The target is a thioesterase from Verrucomicrobiota: MSLLKNIHAKFTTILQVRPDDIDMNKHVHSSRYLDYVLAARFDQMERCYKMPMQSFLDIGLSWYIKTSHIEFIRPLKINDHFSVTTNIESFYNKGVKIEFEINRKENNKICSKGFMDCSLIDINSGRSITIPDDIKKLYEI

The starting design is a 79-residue minibinder: SEEELENVAAVLKQLAKIGAITKKEAAEEYEKVSGIGSKAEAKKELMAFTDKAFEEAGGKPSKLVLALMRANVKYIFDN

Structure prediction before any mutation:
């Protein structure tokens, strides 16, 4: 089935819940889940894509989250190790949709899933830029 | 280092993927860089190679991608 080619791989980062992530109910505060996804993407940009966020910043560009959708399925708890798996779903004119899934390592149960729509921003102007095709091609791994 | 050489290979694969160099040119540059013991000299060699590749490509890769690739070369050796 060579016509059905998957050009955007899934990448995984393993993280651990920190004590300061926990709310009064001993569960990870809902606000921390997007932080985990962002930390994972920064790791994956450098380790997997070999295009670290710093390289974009050094040339006056930044990736900015426009919208996000997060489902909270099972709570993460203190000392849990968990995986954050992401993939590019698609590129738009001036953005990219990134899917994510968070799973508890101990039992492989899904804890959260969703997506982020991100834009490439010129830091000086604050305006979105059109993502060049050759940059999109670099993400086809 | 092993990590630095892995990152050098990644930059060369990226240059080939966007059409700035051939796979053969990527392999030749990798061997050249891997034989350089000085971090500063390896950085200078890969940066010069990158600049030359874009110059010879006649502007087909975007100026933005050139800037990004140069930033990647700096990142490899500065981190």
């Amino acid at each position: 089935m060579s016509l059905l080619k998957n050009i955007h791989a899934k990448f995984t980062t393993i993280l651990q819940v920190r004590p300061d992530d926990i709310d009064m109910n001993k569960h990870v505060h809902s606000s921390r889940y997007l932080d985990y996804v962002l930390a994972a993407r920064f790791d994956q940009m450098e380790r997997c894509y070999k295009m670290p966020m710093q390289s974009f910043l050094d040339i006056g560009l930044s990736w900015y989250i426009k919208t996000s959708h997060i489902e909270f399925i099972r709570p993460l708890k203190i000392n849990d190790h968990f995986s954050v798996t992401t993939n590019i779903e698609s590129f738009y004119n001036k953005g990219v949709k990134i899917e994510f899934e968070i799973n508890r390592k101990e039992n492989n149960k899904i804890c959260s899933k969703g997506f982020m729509d991100c834009s490439l921003i010129d830091i000086n102007s604050g305006r979105s830029i059109t993502i060049p095709d050759d940059i999109k091609k670099l993400y086809e791994i | 280092s092993e990590e630095e050489l892995e990152n050098v290979a990644a930059v060369l694969k990226q240059l080939a993927k966007i059409g700035a160099i051939t796979k053969k040119e990527a392999a030749e540059e990798y061997e050249k860089v891997s034989g350089i013991g000085s971090k500063a000299e390896a950085k200078k060699e890969l940066m010069a190679f990158t600049d030359k590749a874009f110059e010879e490509a006649g502007g087909k890769p975007s100026k933005l991608v050139l800037a990004l690739m140069r930033a990647n070369v700096k990142y490899i050796f500065d981190n």

The site spans two stretches of the target, roughly Glu46 to Leu61 and Pro132 to Glu140. Binder helix 4 lays Leu64, Val65, Ala67 and Leu68 against a largely hydrophobic surface that includes target Phe56, Ile59, Pro132 and Ile135. Binder helix 1 reaches target Lys50, Lys137 and Leu138, while the loop before helix 4 meets target Asp134.

All structures and binding effects here are computed, not measured. Each step makes substitutions in the reference, the best binder so far, which is initially the starting design.

## Step 1: Tyr75Gln

Tyr75, on helix 4, hydrogen-bonds to target Glu46 and rests against Glu46, Pro52 and Gln54. For Tyr75Gln, the predicted outcome is a loss of affinity. Glutamine keeps Gln54 and finds a hydrogen bond to target Asp58, but gives up Glu46 and Pro52. The new bond apparently cannot replace what the phenol ring provides, and tyrosine stays.

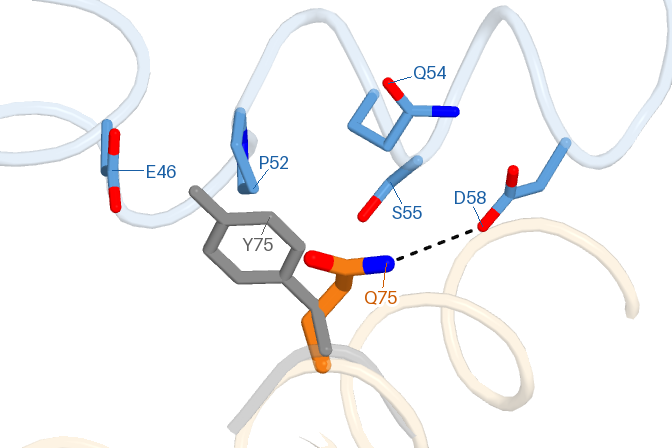
Tyr75Gln near target Glu46, Pro52, Gln54 and Asp58, with the old side chain gray, the new one orange and target residues blue. Throughout, dashed lines are the polar contacts of just the one model drawn; the text follows the consensus of the predictions, so the two can differ.

## Step 2: Pro61Ala/Ser62Gly

In the binder loop, Pro61 grazes target Asp134, while Ser62 hydrogen-bonds to it through both backbone and side chain. After Pro61Ala/Ser62Gly, the binder is expected to roughly match the reference in affinity. Both new residues only brush Asp134, so the serine's bonds seem dispensable in this more flexible loop. The pair is not carried forward.

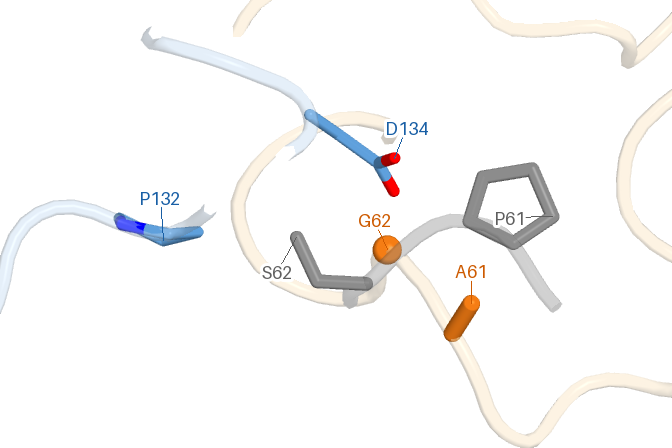
Pro61Ala/Ser62Gly beside target Pro132 and Asp134.

## Step 3: Glu6Tyr/Gln14Glu

On helix 1, Glu6 just reaches target Lys50, and Gln14 hydrogen-bonds to the target backbone at Tyr49 and Lys50 while touching Leu138. What Glu6Tyr/Gln14Glu produces is much weaker predicted binding. Tyr6 has no stable partner, and Glu14 retains only Leu138. Glutamate lacks the amide's ability to donate hydrogen bonds to backbone carbonyls, a plausible cause, although Glu6Tyr may contribute.

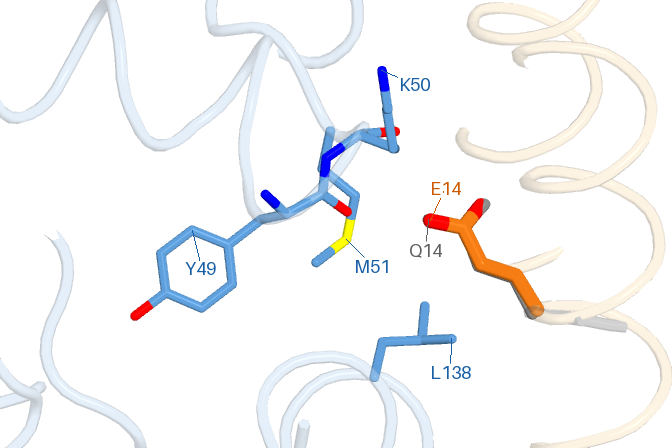
Gln14Glu with target Tyr49, Lys50 and Leu138.

## Step 4: Leu64Asn/Tyr75Phe

Leu64, on helix 4, sits against target Leu61, Pro132 and Ile135, and the hydroxyl of binder Tyr75 bonds to target Glu46. The Leu64Asn/Tyr75Phe variant is predicted to bind worse. Asn64 merely skims the target, while Phe75 preserves the ring contacts without the hydrogen bond. The missing hydroxyl may matter, but the two effects cannot be separated.

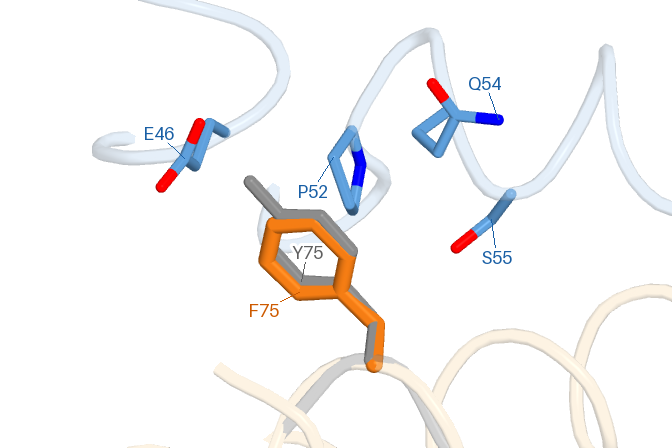
Tyr75Phe with target Glu46, Pro52 and Gln54.

## Step 5: Ala10Met/Tyr75Trp

Ala10, on helix 1, touches target Lys50, and binder Tyr75 covers target Glu46, Pro52 and Gln54. Modeled together, Ala10Met/Tyr75Trp appears to impair binding. Methionine gains no new partner. Tryptophan lies against target Glu46, Lys50 and Pro52 but loses Gln54 and the Glu46 hydrogen bond, suggesting that extra bulk is a poor exchange for tyrosine's fit.

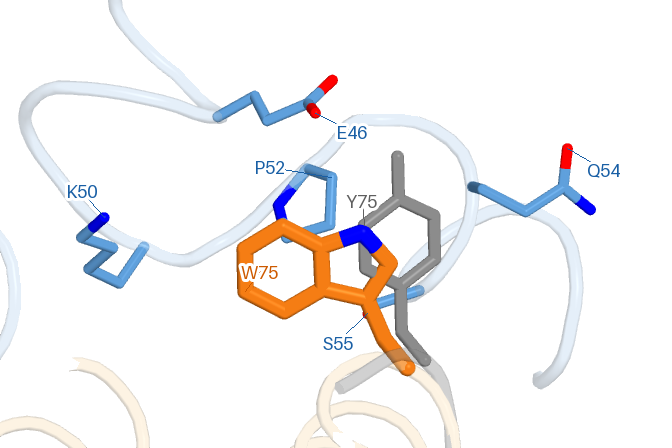
Tyr75Trp among target Glu46, Lys50, Pro52 and Gln54.

## Step 6: Asn7Glu/Ala10Phe

Both helix 1 residues meet target Lys50, Asn7 through a hydrogen bond and Ala10 through packing. For Asn7Glu/Ala10Phe, the prediction is a large loss of affinity. Glu7 touches the lysine without forming a salt bridge, Phe10 contacts target Tyr49 and Lys50, and binder Gln14 loses its bond to the Lys50 backbone. Together, the substitutions probably disturb the polar fit around this lysine.

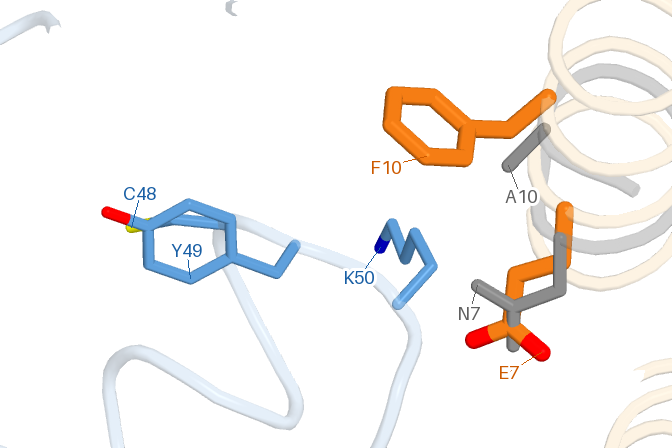
Asn7Glu/Ala10Phe beside target Cys48, Tyr49 and Lys50.

## Step 7: Gln14Arg

Here Gln14, which bonds to the backbone of target Tyr49 and Lys50, changes alone. After Gln14Arg, computed affinity falls far below that of the reference. Arginine keeps the Tyr49 bond and the contact with target Leu138 but loses the Lys50 bond, and binder Ile18 leaves target Asp134. The position seems to need glutamine's particular geometry as well as a hydrogen-bond donor.

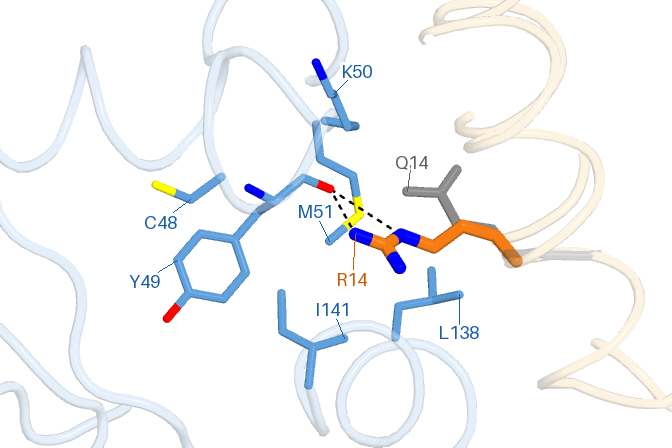
Gln14Arg with target Tyr49, Lys50, Leu138 and Ile141.

## Step 8: Gln14Asn/Val65Ile

This pair shortens Gln14, with its bonds to the target backbone, and enlarges Val65, which lies on target Asp134 and Ile135 from helix 4. Gln14Asn/Val65Ile gives weaker predicted binding. Asn14 makes neither backbone bond, probably because its amide falls short. Ile65 keeps valine's partners, but binder Ser62 loses its bonds to Asp134, so either substitution could contribute.

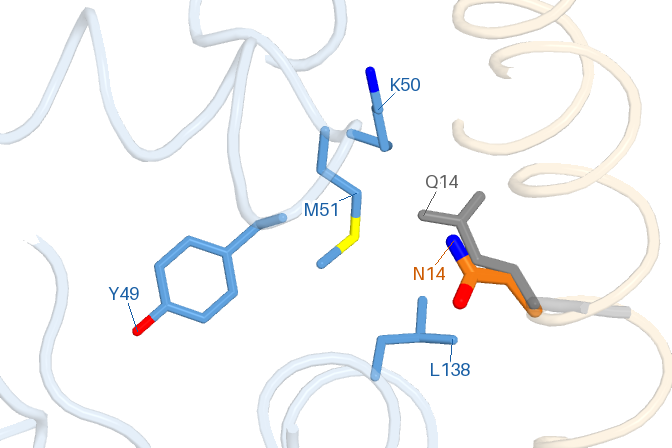
Gln14Asn with target Tyr49, Lys50 and Leu138.

## Step 9: Lys17Ile/Tyr75Leu

Lys17, on helix 1, touches and hydrogen-bonds to target Lys137 and Glu140, while binder Tyr75 engages the patch around target Glu46. The Lys17Ile/Tyr75Leu variant is expected to bind less well. Ile17 contacts target Lys137 and Leu138 without hydrogen bonds, and Leu75 contacts target Gln54 and Ser55. Leaving Glu46 and Pro52 is a likely cost, as in step 1, though it is not isolated here.

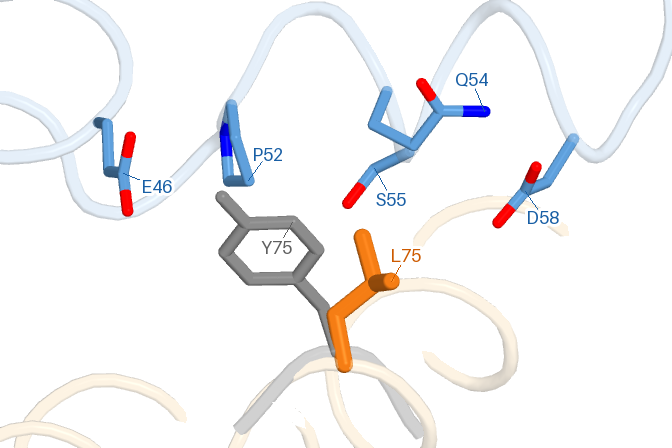
Tyr75Leu among target Glu46, Pro52, Gln54 and Ser55.

## Step 10: Ala67Trp

Ala67, on helix 4, rests against target Ile59. When modeled, Ala67Trp appears to leave binding about the same. Tryptophan still meets only Ile59, and binder Lys17 picks up target Leu138. There seems to be room for a large ring but little for it to bury, and the reference keeps alanine.

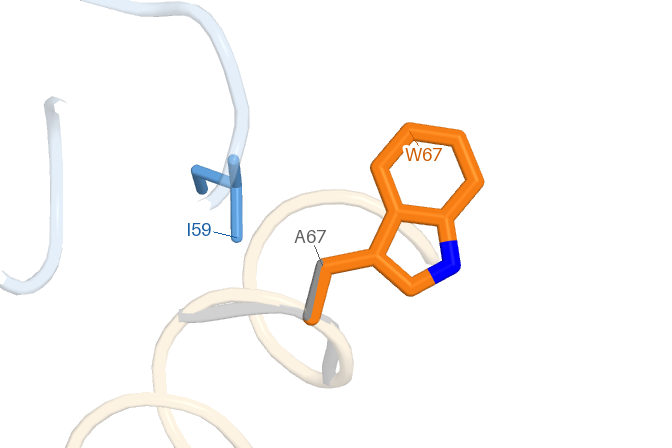
Ala67Trp beside target Ile59.

## Step 11: Val11Phe/Val65Ile

Val11, on helix 1, has no lasting target contact, whereas Val65 meets target Asp134 and Ile135. The predicted result of Val11Phe/Val65Ile is lower affinity. Neither position changes partners, but binder Leu64 loses target Ile135, and binder Asn72 loses its bond to the backbone of target Lys50. Added bulk at either position may shift how helix 4 sits.

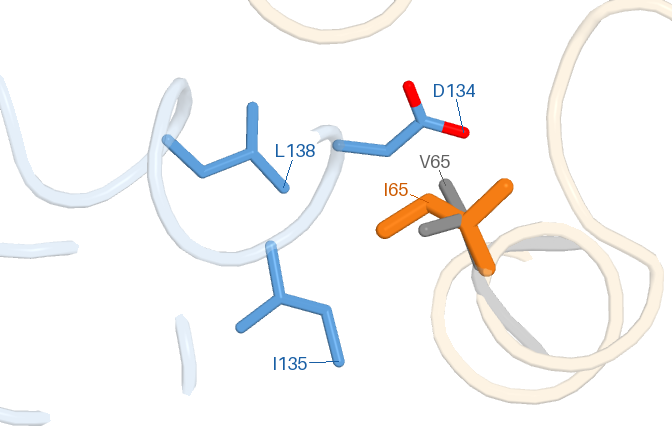
Val65Ile with target Asp134, Ile135 and Leu138.

## Step 12: Ser62Ile

Ser62 supplies the binder loop's hydrogen bonds to target Asp134. After Ser62Ile, the binder is expected to lose affinity relative to the reference. Isoleucine hardly reaches Asp134, binder Leu64 and Val65 both leave target Ile135, and binder Asn72 again loses its bond to the target backbone. Since glycine is tolerated in step 2, branched bulk is a likelier cause than the missing serine bonds.

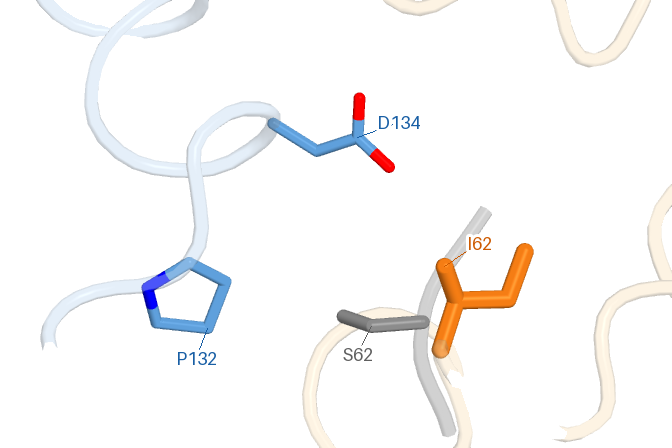
Ser62Ile beside target Pro132 and Asp134.

## Step 13: Met69Val

Met69, on helix 4, makes only glancing contact with target Leu138. Met69Val leaves predicted binding essentially unaltered and is not kept. Valine has no regular target contact, and binder Gln14, Lys17 and Asn72 each lose a hydrogen bond. The contacts do not explain why this costs so little.

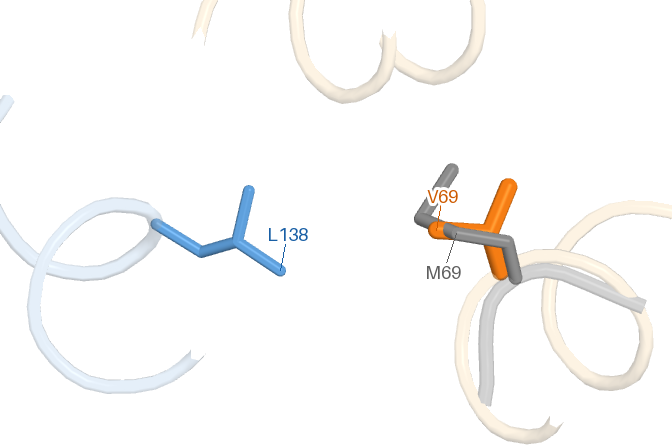
Met69Val near target Leu138.

## Step 14: Lys17Arg

Lys17 lies along target Lys137 and Glu140, hydrogen-bonding to both. The Lys17Arg variant is predicted to bind about as well as the reference. Arginine retains only the packing against Lys137, which suggests that the lysine's hydrogen bonds contribute little. The reference is unchanged.

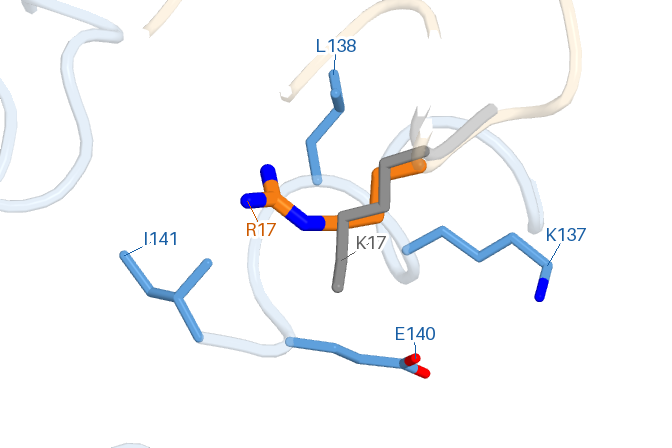
Lys17Arg with target Lys137, Leu138, Glu140 and Ile141.

## Step 15: Pro61Tyr

Binder Pro61, in the loop before helix 4, scarcely contacts target Asp134. In the model, Pro61Tyr appears to enhance binding. Tyrosine settles against Asp134 and binder Ser62 gains contact with target Pro132, although binder Lys17 loses its backbone bond to target Lys137. The ring's added surface may help, as may a loop freed from proline's constraint, though removing proline brings no gain in step 2. This variant becomes the reference.

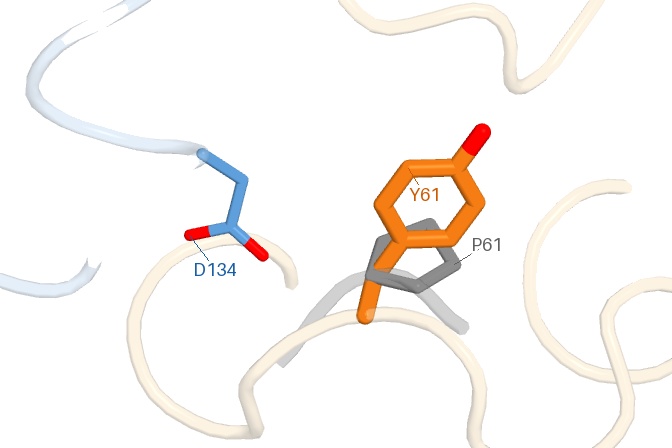
Pro61Tyr beside target Asp134.

## Step 16: Ala20Val

Ala20 sits in the loop after helix 1, without a persistent target contact. For Ala20Val, the prediction is no appreciable change in affinity. Valine also stays clear of the target, presumably too distant to matter, and is not retained.

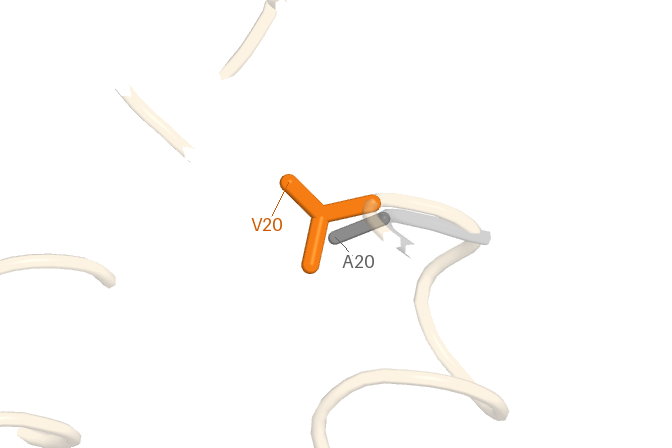
Ala20Val, with no target residue close enough to draw.

## Step 17: Glu4Leu/Leu64Gln

Glu4, on helix 1, has no stable target partner, while Leu64 touches target Leu61, Pro132 and Ile135. What Glu4Leu/Leu64Gln produces is tighter predicted binding. Leu4 stays off the target and Gln64 keeps only Pro132, but binder Leu68 now reaches Ile135. Helix 4 may seat better, with glutamine suiting a helix more than the asparagine of step 4, or Leu4 may stabilize helix 1. Neither substitution can be credited alone, and both join the reference.

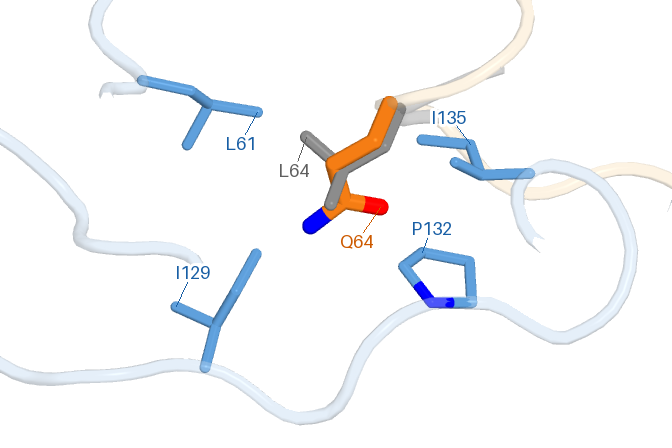
Leu64Gln among target Leu61, Ile129, Pro132 and Ile135.

## Step 18: Val65Trp

Val65 sits against target Asp134 and Ile135. The Val65Trp variant is computed to bind worse than the reference. Tryptophan adds target Leu138, and binder Gln64 gains target Leu61, but binder Ile18 loses Leu138, binder Lys17 loses target Ile141, and binder Tyr61 loses Asp134. The large ring probably displaces its neighbors, and valine stays.

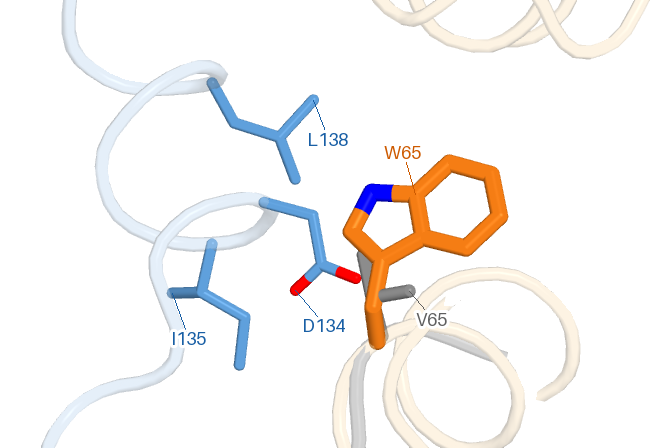
Val65Trp with target Asp134, Ile135 and Leu138.

## What this target wants

The best design comes from step 17, carries Glu4Leu/Pro61Tyr/Leu64Gln, and is predicted to bind far better than the start, with a confidently modeled interface.

Its sequence is: SEELLENVAAVLKQLAKIGAITKKEAAEEYEKVSGIGSKAEAKKELMAFTDKAFEEAGGKYSKQVLALMRANVKYIFDN

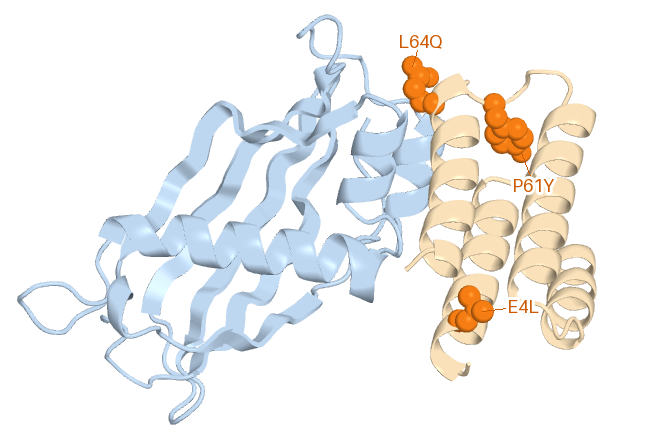
The final complex, with the target pale blue, the binder pale orange and side chains that differ from the start as orange spheres.

The predictions favor a precise polar fit around target Lys50. Binder Gln14 bonds to the backbone there, while Asn7, a small Ala10 and, in the final design, a salt bridge from Glu6 surround the lysine. Every variant replacing Gln14 fares worse, as does every variant replacing Tyr75, whose ring and hydroxyl suit target Pro52 and Glu46. Only Gln14Arg and Tyr75Gln test these positions alone.

On helix 4, binder Leu68 covers the hydrophobic surface at target Met51, Phe56, Ile59 and Ile135, while binder Ala71 and Asn72 engage target Ser55. Their importance is inferred from contacts, since none is varied. Near target Pro132 and Asp134, the predictions favor a binder with tyrosine at 61, a small residue at 62, compact valine at 65, and glutamine at 64 when accompanied by Leu4.

The changes to avoid appear to be extra bulk at binder positions 10, 62 and 65, and a charged or shortened side chain at 14. The single substitutions at 17, 20, 67 and 69 make little predicted difference. A larger side chain seems to pay only where it adds contact without unseating its neighbors.